# Nanobody swaps against the BACK domain of BTB/POZ domain-containing protein 17

Target, the BACK domain of human BTB/POZ domain-containing protein 17: AVGWYHYAVGTGDEALRESCLQFLAWNLSAVAASTEWGAVSPELLWQLLQRSDLVLQDELELFHALEAWLGRARPPPAVAERALRAIRYPMIPPAQLFQLQ

Starting nanobody, numbered sequentially rather than by an antibody scheme: EVQLVESGGGLVQPGGSLRLSCAASGFIFSFPLTGWFRQAPGQEREFVALIIRDGGFADYSDSARGRFTISRDNAKNTVYLQMNSLKPEDTGVYFCAANGLIDYPRGTYTYYWGQGTQVTVSS

In silico complex, binder last:
């Protein structure tokens, strides 16, 4: 679906783009764990972060997915900073942000 | 490789104040998630405060809120914890921590902890 999203953006197919985005949002746990995750563009990541229908257990899982993306995609620092600001940190137990057991 | 060094601990009377510093060295990413934890003898480390470098967000444990302030000086790559109205219950070793993005994009993704600085609050 990541590849199909980028294809839809490139061709201007808005119906396909939204369908891909919804699929990714509803399957985010699986997608974030997949080899495709590093191929997600900064633009696609922004669109996902803005959605209210992401299927995840909690905000911590979203934070971990973002950390994994940063490690794989290695975007410019300004892009990384903007993405990290999208996380709702008050919803995460603080010790878990630093992997304190 | 990144190193975190805490300083500013010491002995203080109840009601007093201390300012802890955490200096980061090495290649530093412009948007680290940095925090303070503390550990009393025989206890597990507990969260005190955290800050995002450029996001303007800071958060505190219930025991720290209203008394402690976390801040940072980006020019010095240093995070501070201003501790006011100190109580004997605040006694412990205070550790600075950073998540693995502190050396992004050059480093491996890992977490960093300092050696700790002792804070003792007693009359």

All structures and binding changes here are computed predictions, not measurements.

## Y104S, Y109L and Y111R

Three CDR3 tyrosines change together. Y104 lies against target L70, R74, P75 and A80 and hydrogen-bonds to the P75 backbone. Y109 and Y111 both hydrogen-bond to target E67, and Y111 also engages target F98 and Q99. On a quick pass, the trio seems neutral for predicted binding, so the starting design remains the incumbent.

The pose shifts. S104 only grazes target R74, L109 meets target E67 and L70, and R111 forms a salt bridge with E67. That charge pair may offset the lost tyrosine contacts.

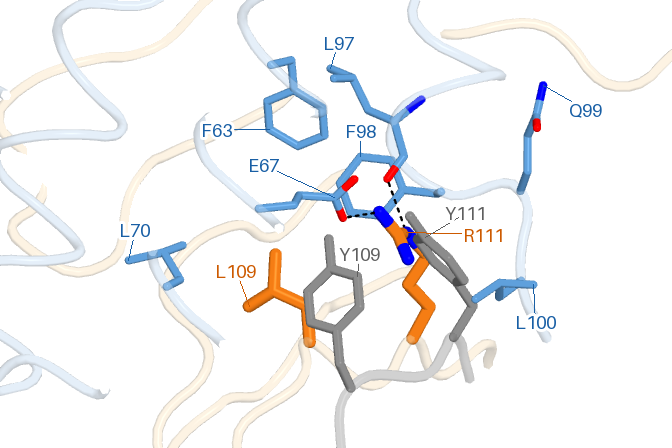
Y111R and Y109L near target E67, L70 and F98, with old side chains gray, new ones orange and target residues blue. Throughout, dashed lines are the polar contacts of just the one model drawn; the description keeps to bonds found in a majority of the models.

## F29S, N99L, P105S and G107R

F29 in CDR1 rests on target P77 and A80. In CDR3, N99 skims target F63, E67, L97 and F98, while the P105 and G107 backbones hydrogen-bond to target R74. With these swaps introduced, predicted affinity falls sharply, and the incumbent stays.

The variant cannot be placed reliably, so contacts offer no explanation. Replacing proline and glycine might reshape CDR3, but no swap can be singled out.

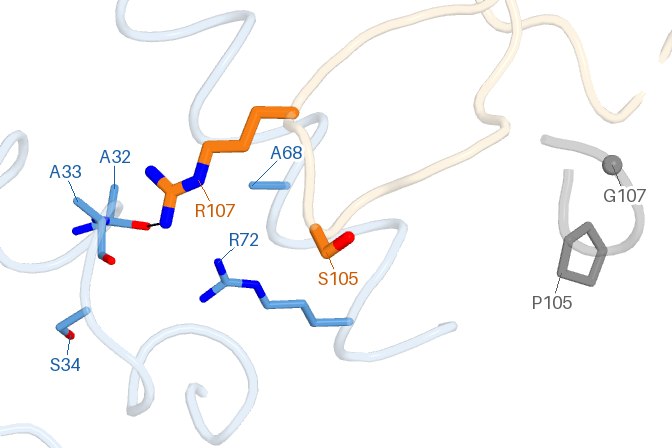
G107R and P105S, with the old binder overlaid on the new pose, near target A32, A33, S34, A68 and R72.

## Y111F

Binder Y111 hydrogen-bonds to target E67 and Q99 and leans on target F98 and Q99. The complex bearing Y111F is predicted to be looser than the incumbent's, and the swap is dropped.

F111 keeps only a contact with target Q99. Phenylalanine is tyrosine without the hydroxyl, so the missing hydrogen bonds are the likely cost.

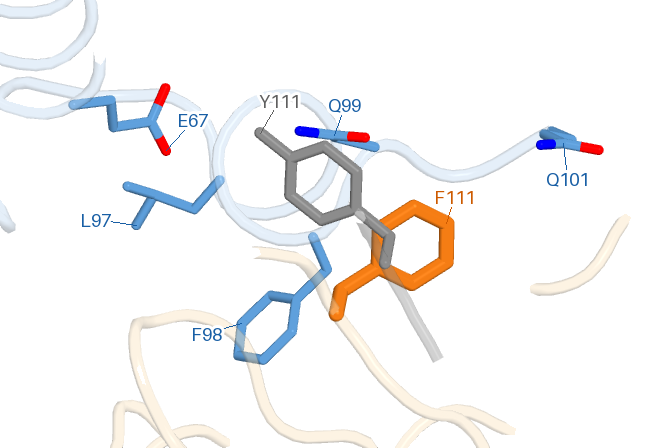
Y111F beside target E67, F98 and Q99.

## F57I, L101I and Y109L

F57 in CDR2 covers target Y89 and P90. In CDR3, L101 touches target L70 and L84, and Y109 hydrogen-bonds to target E67. Upon these swaps, the complex is expected to form less readily, so the incumbent stands.

No trustworthy pose emerges. Losing two aromatic rings could remove useful surface, but the cause is unresolved.

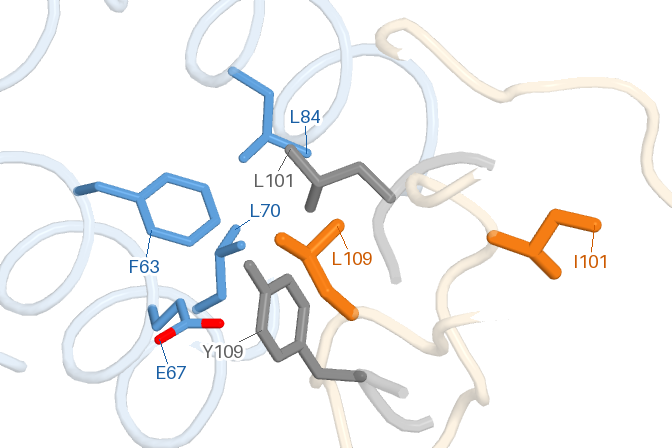
Y109L and L101I, with the old binder overlaid on the new pose, near target F63, E67, L70 and L84.

## Y111R

This swap alone replaces the binder tyrosine that hydrogen-bonds to target E67 and Q99. The Y111R change is neutral for predicted binding, and the incumbent is unchanged.

R111 makes a salt bridge with target E67, hydrogen-bonds to target Q99 and the L97 backbone, and still lies along target F98. Arginine appears to cover tyrosine's polar role. Meanwhile, binder F31 loses target E81, L84 and R85, which may cancel any gain.

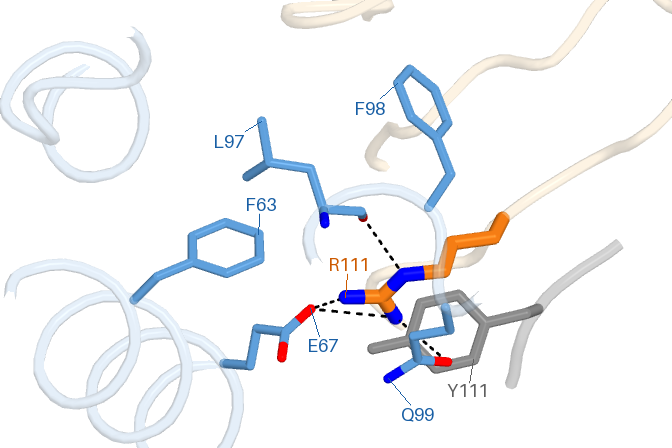
Y111R among target E67, L97, F98 and Q99.

## N99L, L101I, Y104S and Y111R

All four swaps fall in CDR3. N99 sits loosely near target F63 and F98, L101 touches target L70 and L84, Y104 holds the region around target P75, and Y111 bonds to target E67 and Q99. Probably, going by the prediction, the combination leaves the binder holding the target more tightly. It becomes the incumbent.

L99 nestles against target F63 and F98, while I101 reaches target P77, A80, E81 and L84. S104 makes little contact, and R111 again engages target E67 and the L97 backbone. Leucine plausibly suits the two aromatic rings better than polar asparagine does, although the gain belongs to the set as a whole.

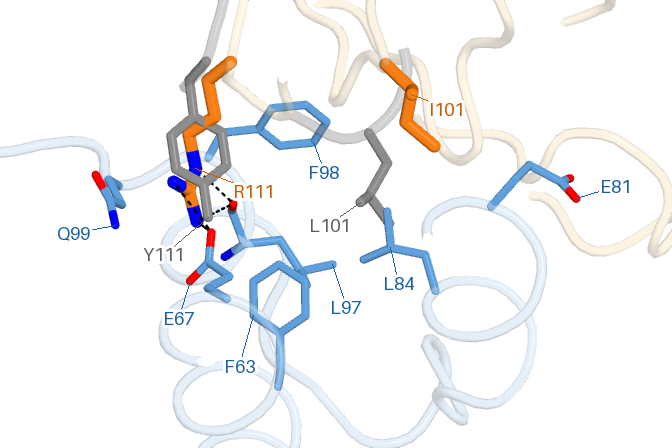
Y111R and L101I, with the old binder overlaid on the new pose, near target E67, E81, L84 and F98.

## Y109L

In the new incumbent, Y109 hydrogen-bonds to target E67 and also touches target L70 and L84. A quick pass on Y109L suggests slightly better predicted binding, and the swap is carried forward.

L109 gives up the hydrogen bond but keeps those neighbors and adds target F63. Binder G107 also gains a backbone hydrogen bond with target P75. With binder R111 already pairing with E67, leucine may fit this largely nonpolar patch better. Earlier variants containing Y109L show no gain, so context may matter.

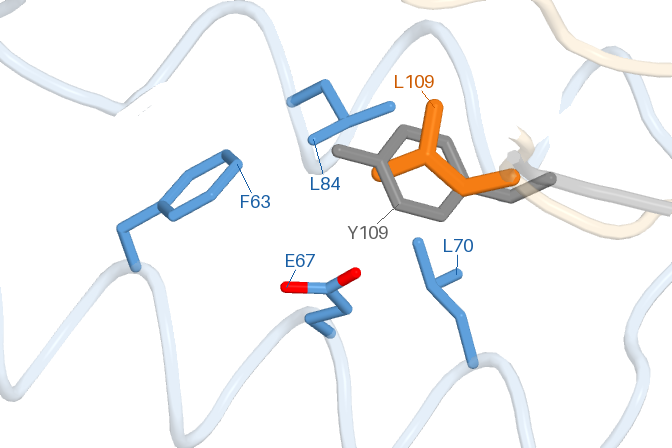
Y109L amid target F63, E67, L70 and L84.

## F29Y, D59Q and T108D

Binder F29 now touches target P77, A78 and E81. D59 in CDR2 just reaches target P94, and T108 in CDR3 brushes target R74. With these swaps introduced, computed affinity holds steady, and none is kept.

D108 forms a salt bridge with target R74, but Y29 retains only target P77 and Q59 stays peripheral. Binder D54 gains a salt bridge while binder R53 loses one, so gains and losses may balance.

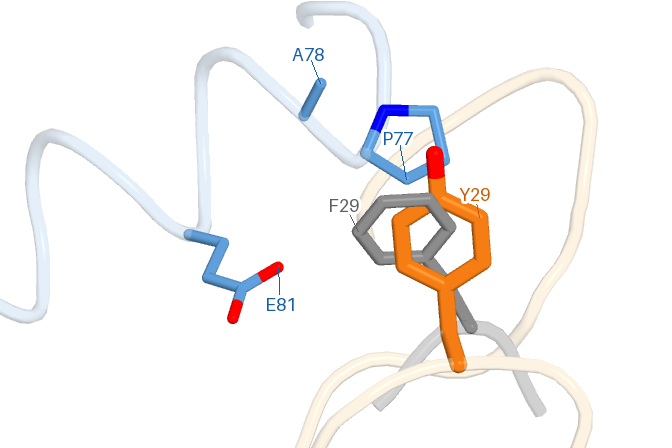
F29Y beside target P77, A78 and E81.

## L50I, T108W and R111V

L50 in CDR2 touches target P94, binder T108 brushes target R74, and binder R111 bonds to target E67 and the L97 backbone. The modelled complex bearing these swaps is likely much looser than the incumbent's, and the variant is set aside.

I50 keeps target P94 and adds F98, while W108 finds little to touch. V111 still meets target F98 and Q99, but its short, nonpolar side chain makes neither of arginine's polar bonds. That loss is the leading suspect, in line with Y111F, though it is not isolated here.

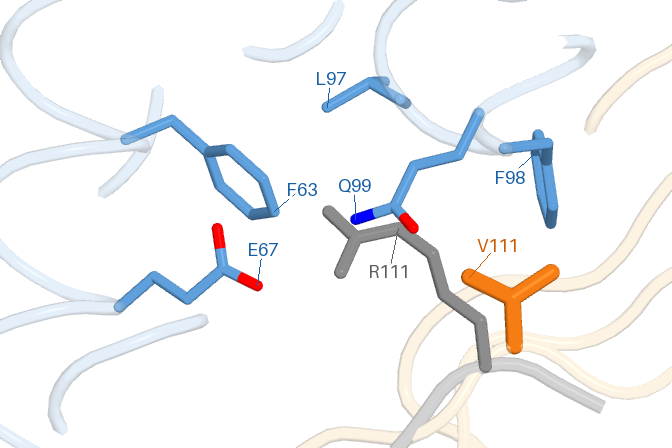
R111V near target E67, L97, F98 and Q99.

## D59R

Binder D59 has only a glancing contact with target P94. Upon D59R, the complex is predicted to form about as readily, so the incumbent keeps its aspartate.

The longer R59 hydrogen-bonds to the backbone of target P90 and I92 and touches P90 and P94. However, binder L50 loses target P94 and binder F57 loses target Y89. The arginine may simply trade one set of contacts for another.

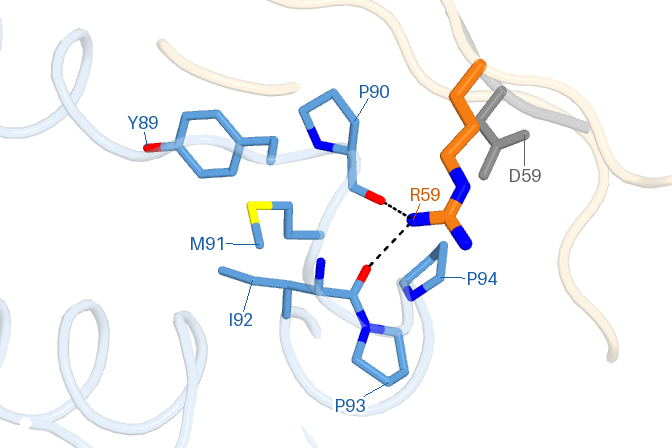
D59R alongside target Y89, P90, I92 and P94.

## F29S, F57L, T110A and R111T

Binder F29 covers target P77, A78 and E81, and F57 covers target Y89 and P90. In CDR3, T110 has no lasting partner, while R111 pairs with target E67. The combined change badly hurts predicted binding, and the incumbent stays.

S29 retains only target P77, L57 scarcely reaches target P90, and A110 remains unengaged. T111 loses the bonds to target E67 and the L97 backbone. Their loss, together with that of two aromatic rings, probably accounts for the drop.

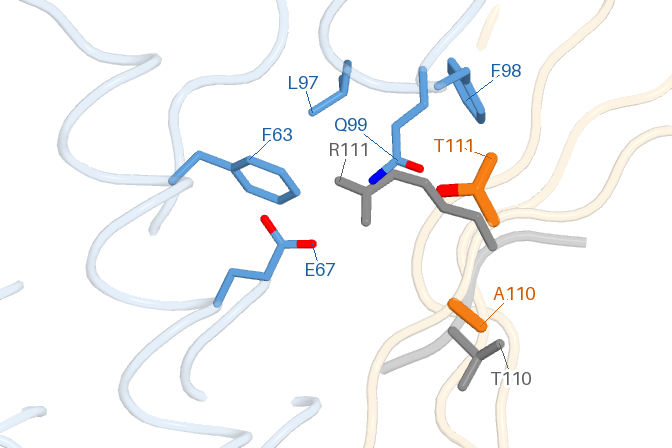
R111T and T110A near target E67, L97, F98 and Q99.

## F29S

Here the only change removes the binder ring lying over target P77, A78 and E81. Probably, F29S leaves the modelled binder holding the target slightly less tightly, so F29 stays.

S29 touches only target P77, suggesting that serine is too small to cover this patch. The mild penalty suggests that F29S alone does not explain the large drops in the earlier variants containing it.

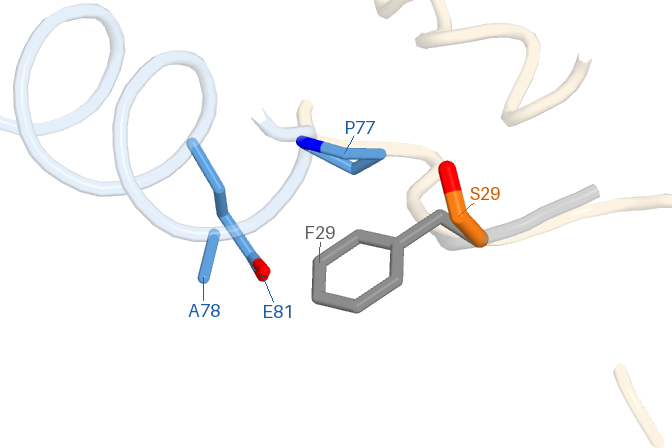
F29S beside target P77, A78 and E81.

## P32I, R53S and P105G

P32 in CDR1 touches target L84, R53 in CDR2 forms a salt bridge with target E81, and P105 in CDR3 skims target P75 to P77. On a quick pass, these swaps seem to help predicted binding, and the variant becomes the incumbent.

I32 spans target L84, R85 and Y89, while S53 and G105 make only faint contacts. Binder S30 and the F31 backbone gain hydrogen bonds to target R85. A closer CDR1 fit may outweigh the lost salt bridge, but the three swaps are not tested separately.

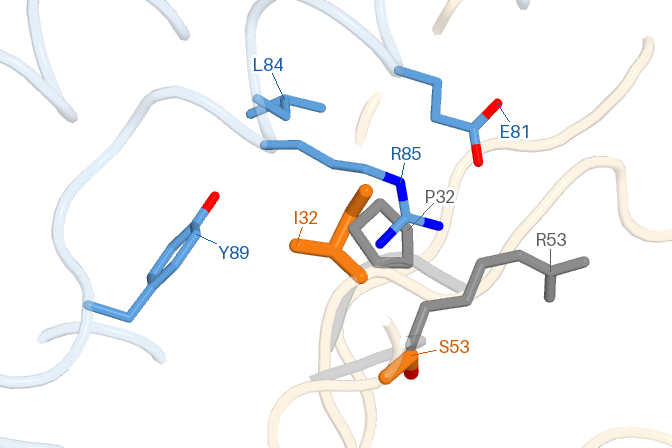
P32I and R53S near target E81, L84, R85 and Y89.

## F29Y

Binder F29 still rests on target P77, A78 and E81. With F29Y introduced, predicted affinity holds steady, and the incumbent is retained.

Y29 touches the same target residues, so the ring seems to do the work and the hydroxyl adds little.

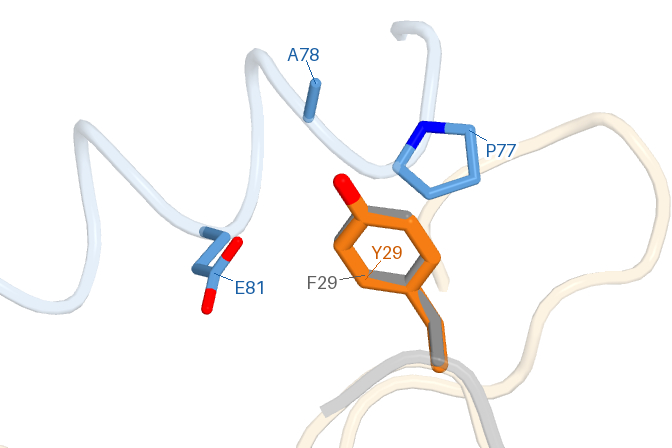
F29Y against target P77, A78 and E81.

## P32I, R53S, N99L, L101I, Y104S, P105G, Y109L and Y111R together

The best design overall carries these eight swaps. It is predicted to bind far better than the start, with moderate confidence in its modelled interface.

Final sequence: EVQLVESGGGLVQPGGSLRLSCAASGFIFSFILTGWFRQAPGQEREFVALIISDGGFADYSDSARGRFTISRDNAKNTVYLQMNSLKPEDTGVYFCAALGIIDSGRGTLTRYWGQGTQVTVSS

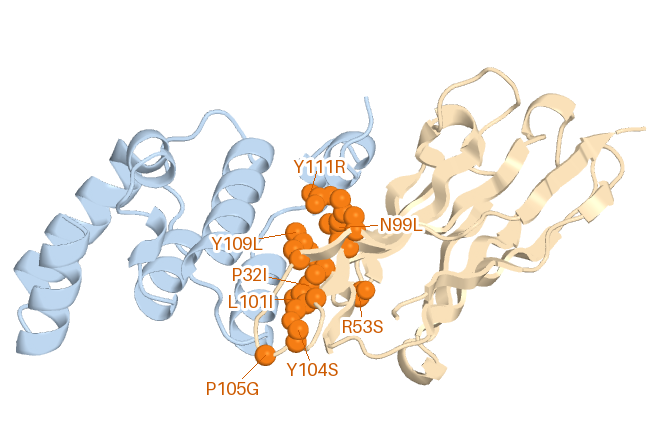
The whole final complex, with the target pale blue, the binder pale orange and side chains that differ from the start as orange spheres.

The predictions favor a broad nonpolar interface with a few well-placed polar bonds. The clearest preference is at binder position 111, for a long side chain that can bond to target E67. Arginine and tyrosine both serve. Phenylalanine fares worse, as do combinations containing valine or threonine.

Aliphatic side chains carry much of the remaining contact: binder L99 and L109 around target F63, and binder I32 and I101 around target L84. Of these, only L109 shows a benefit in isolation, and it is slight. Position 29 mildly favors an aromatic ring over target P77. Untested but also in contact, binder L33 and I52 meet target Y89, and framework F37 and W113 cover target F98 and L100. Binder S30, F31 and D54 bond to target R85, and the G107 backbone bonds to target P75.

The predictions argue against removing the polar reach of position 111 or shrinking position 29 to serine. They also suggest caution in replacing binder F57 or G107, though that evidence comes only from combined swaps. Extra polar bonds from binder positions 59 and 108 bring no evident predicted gain.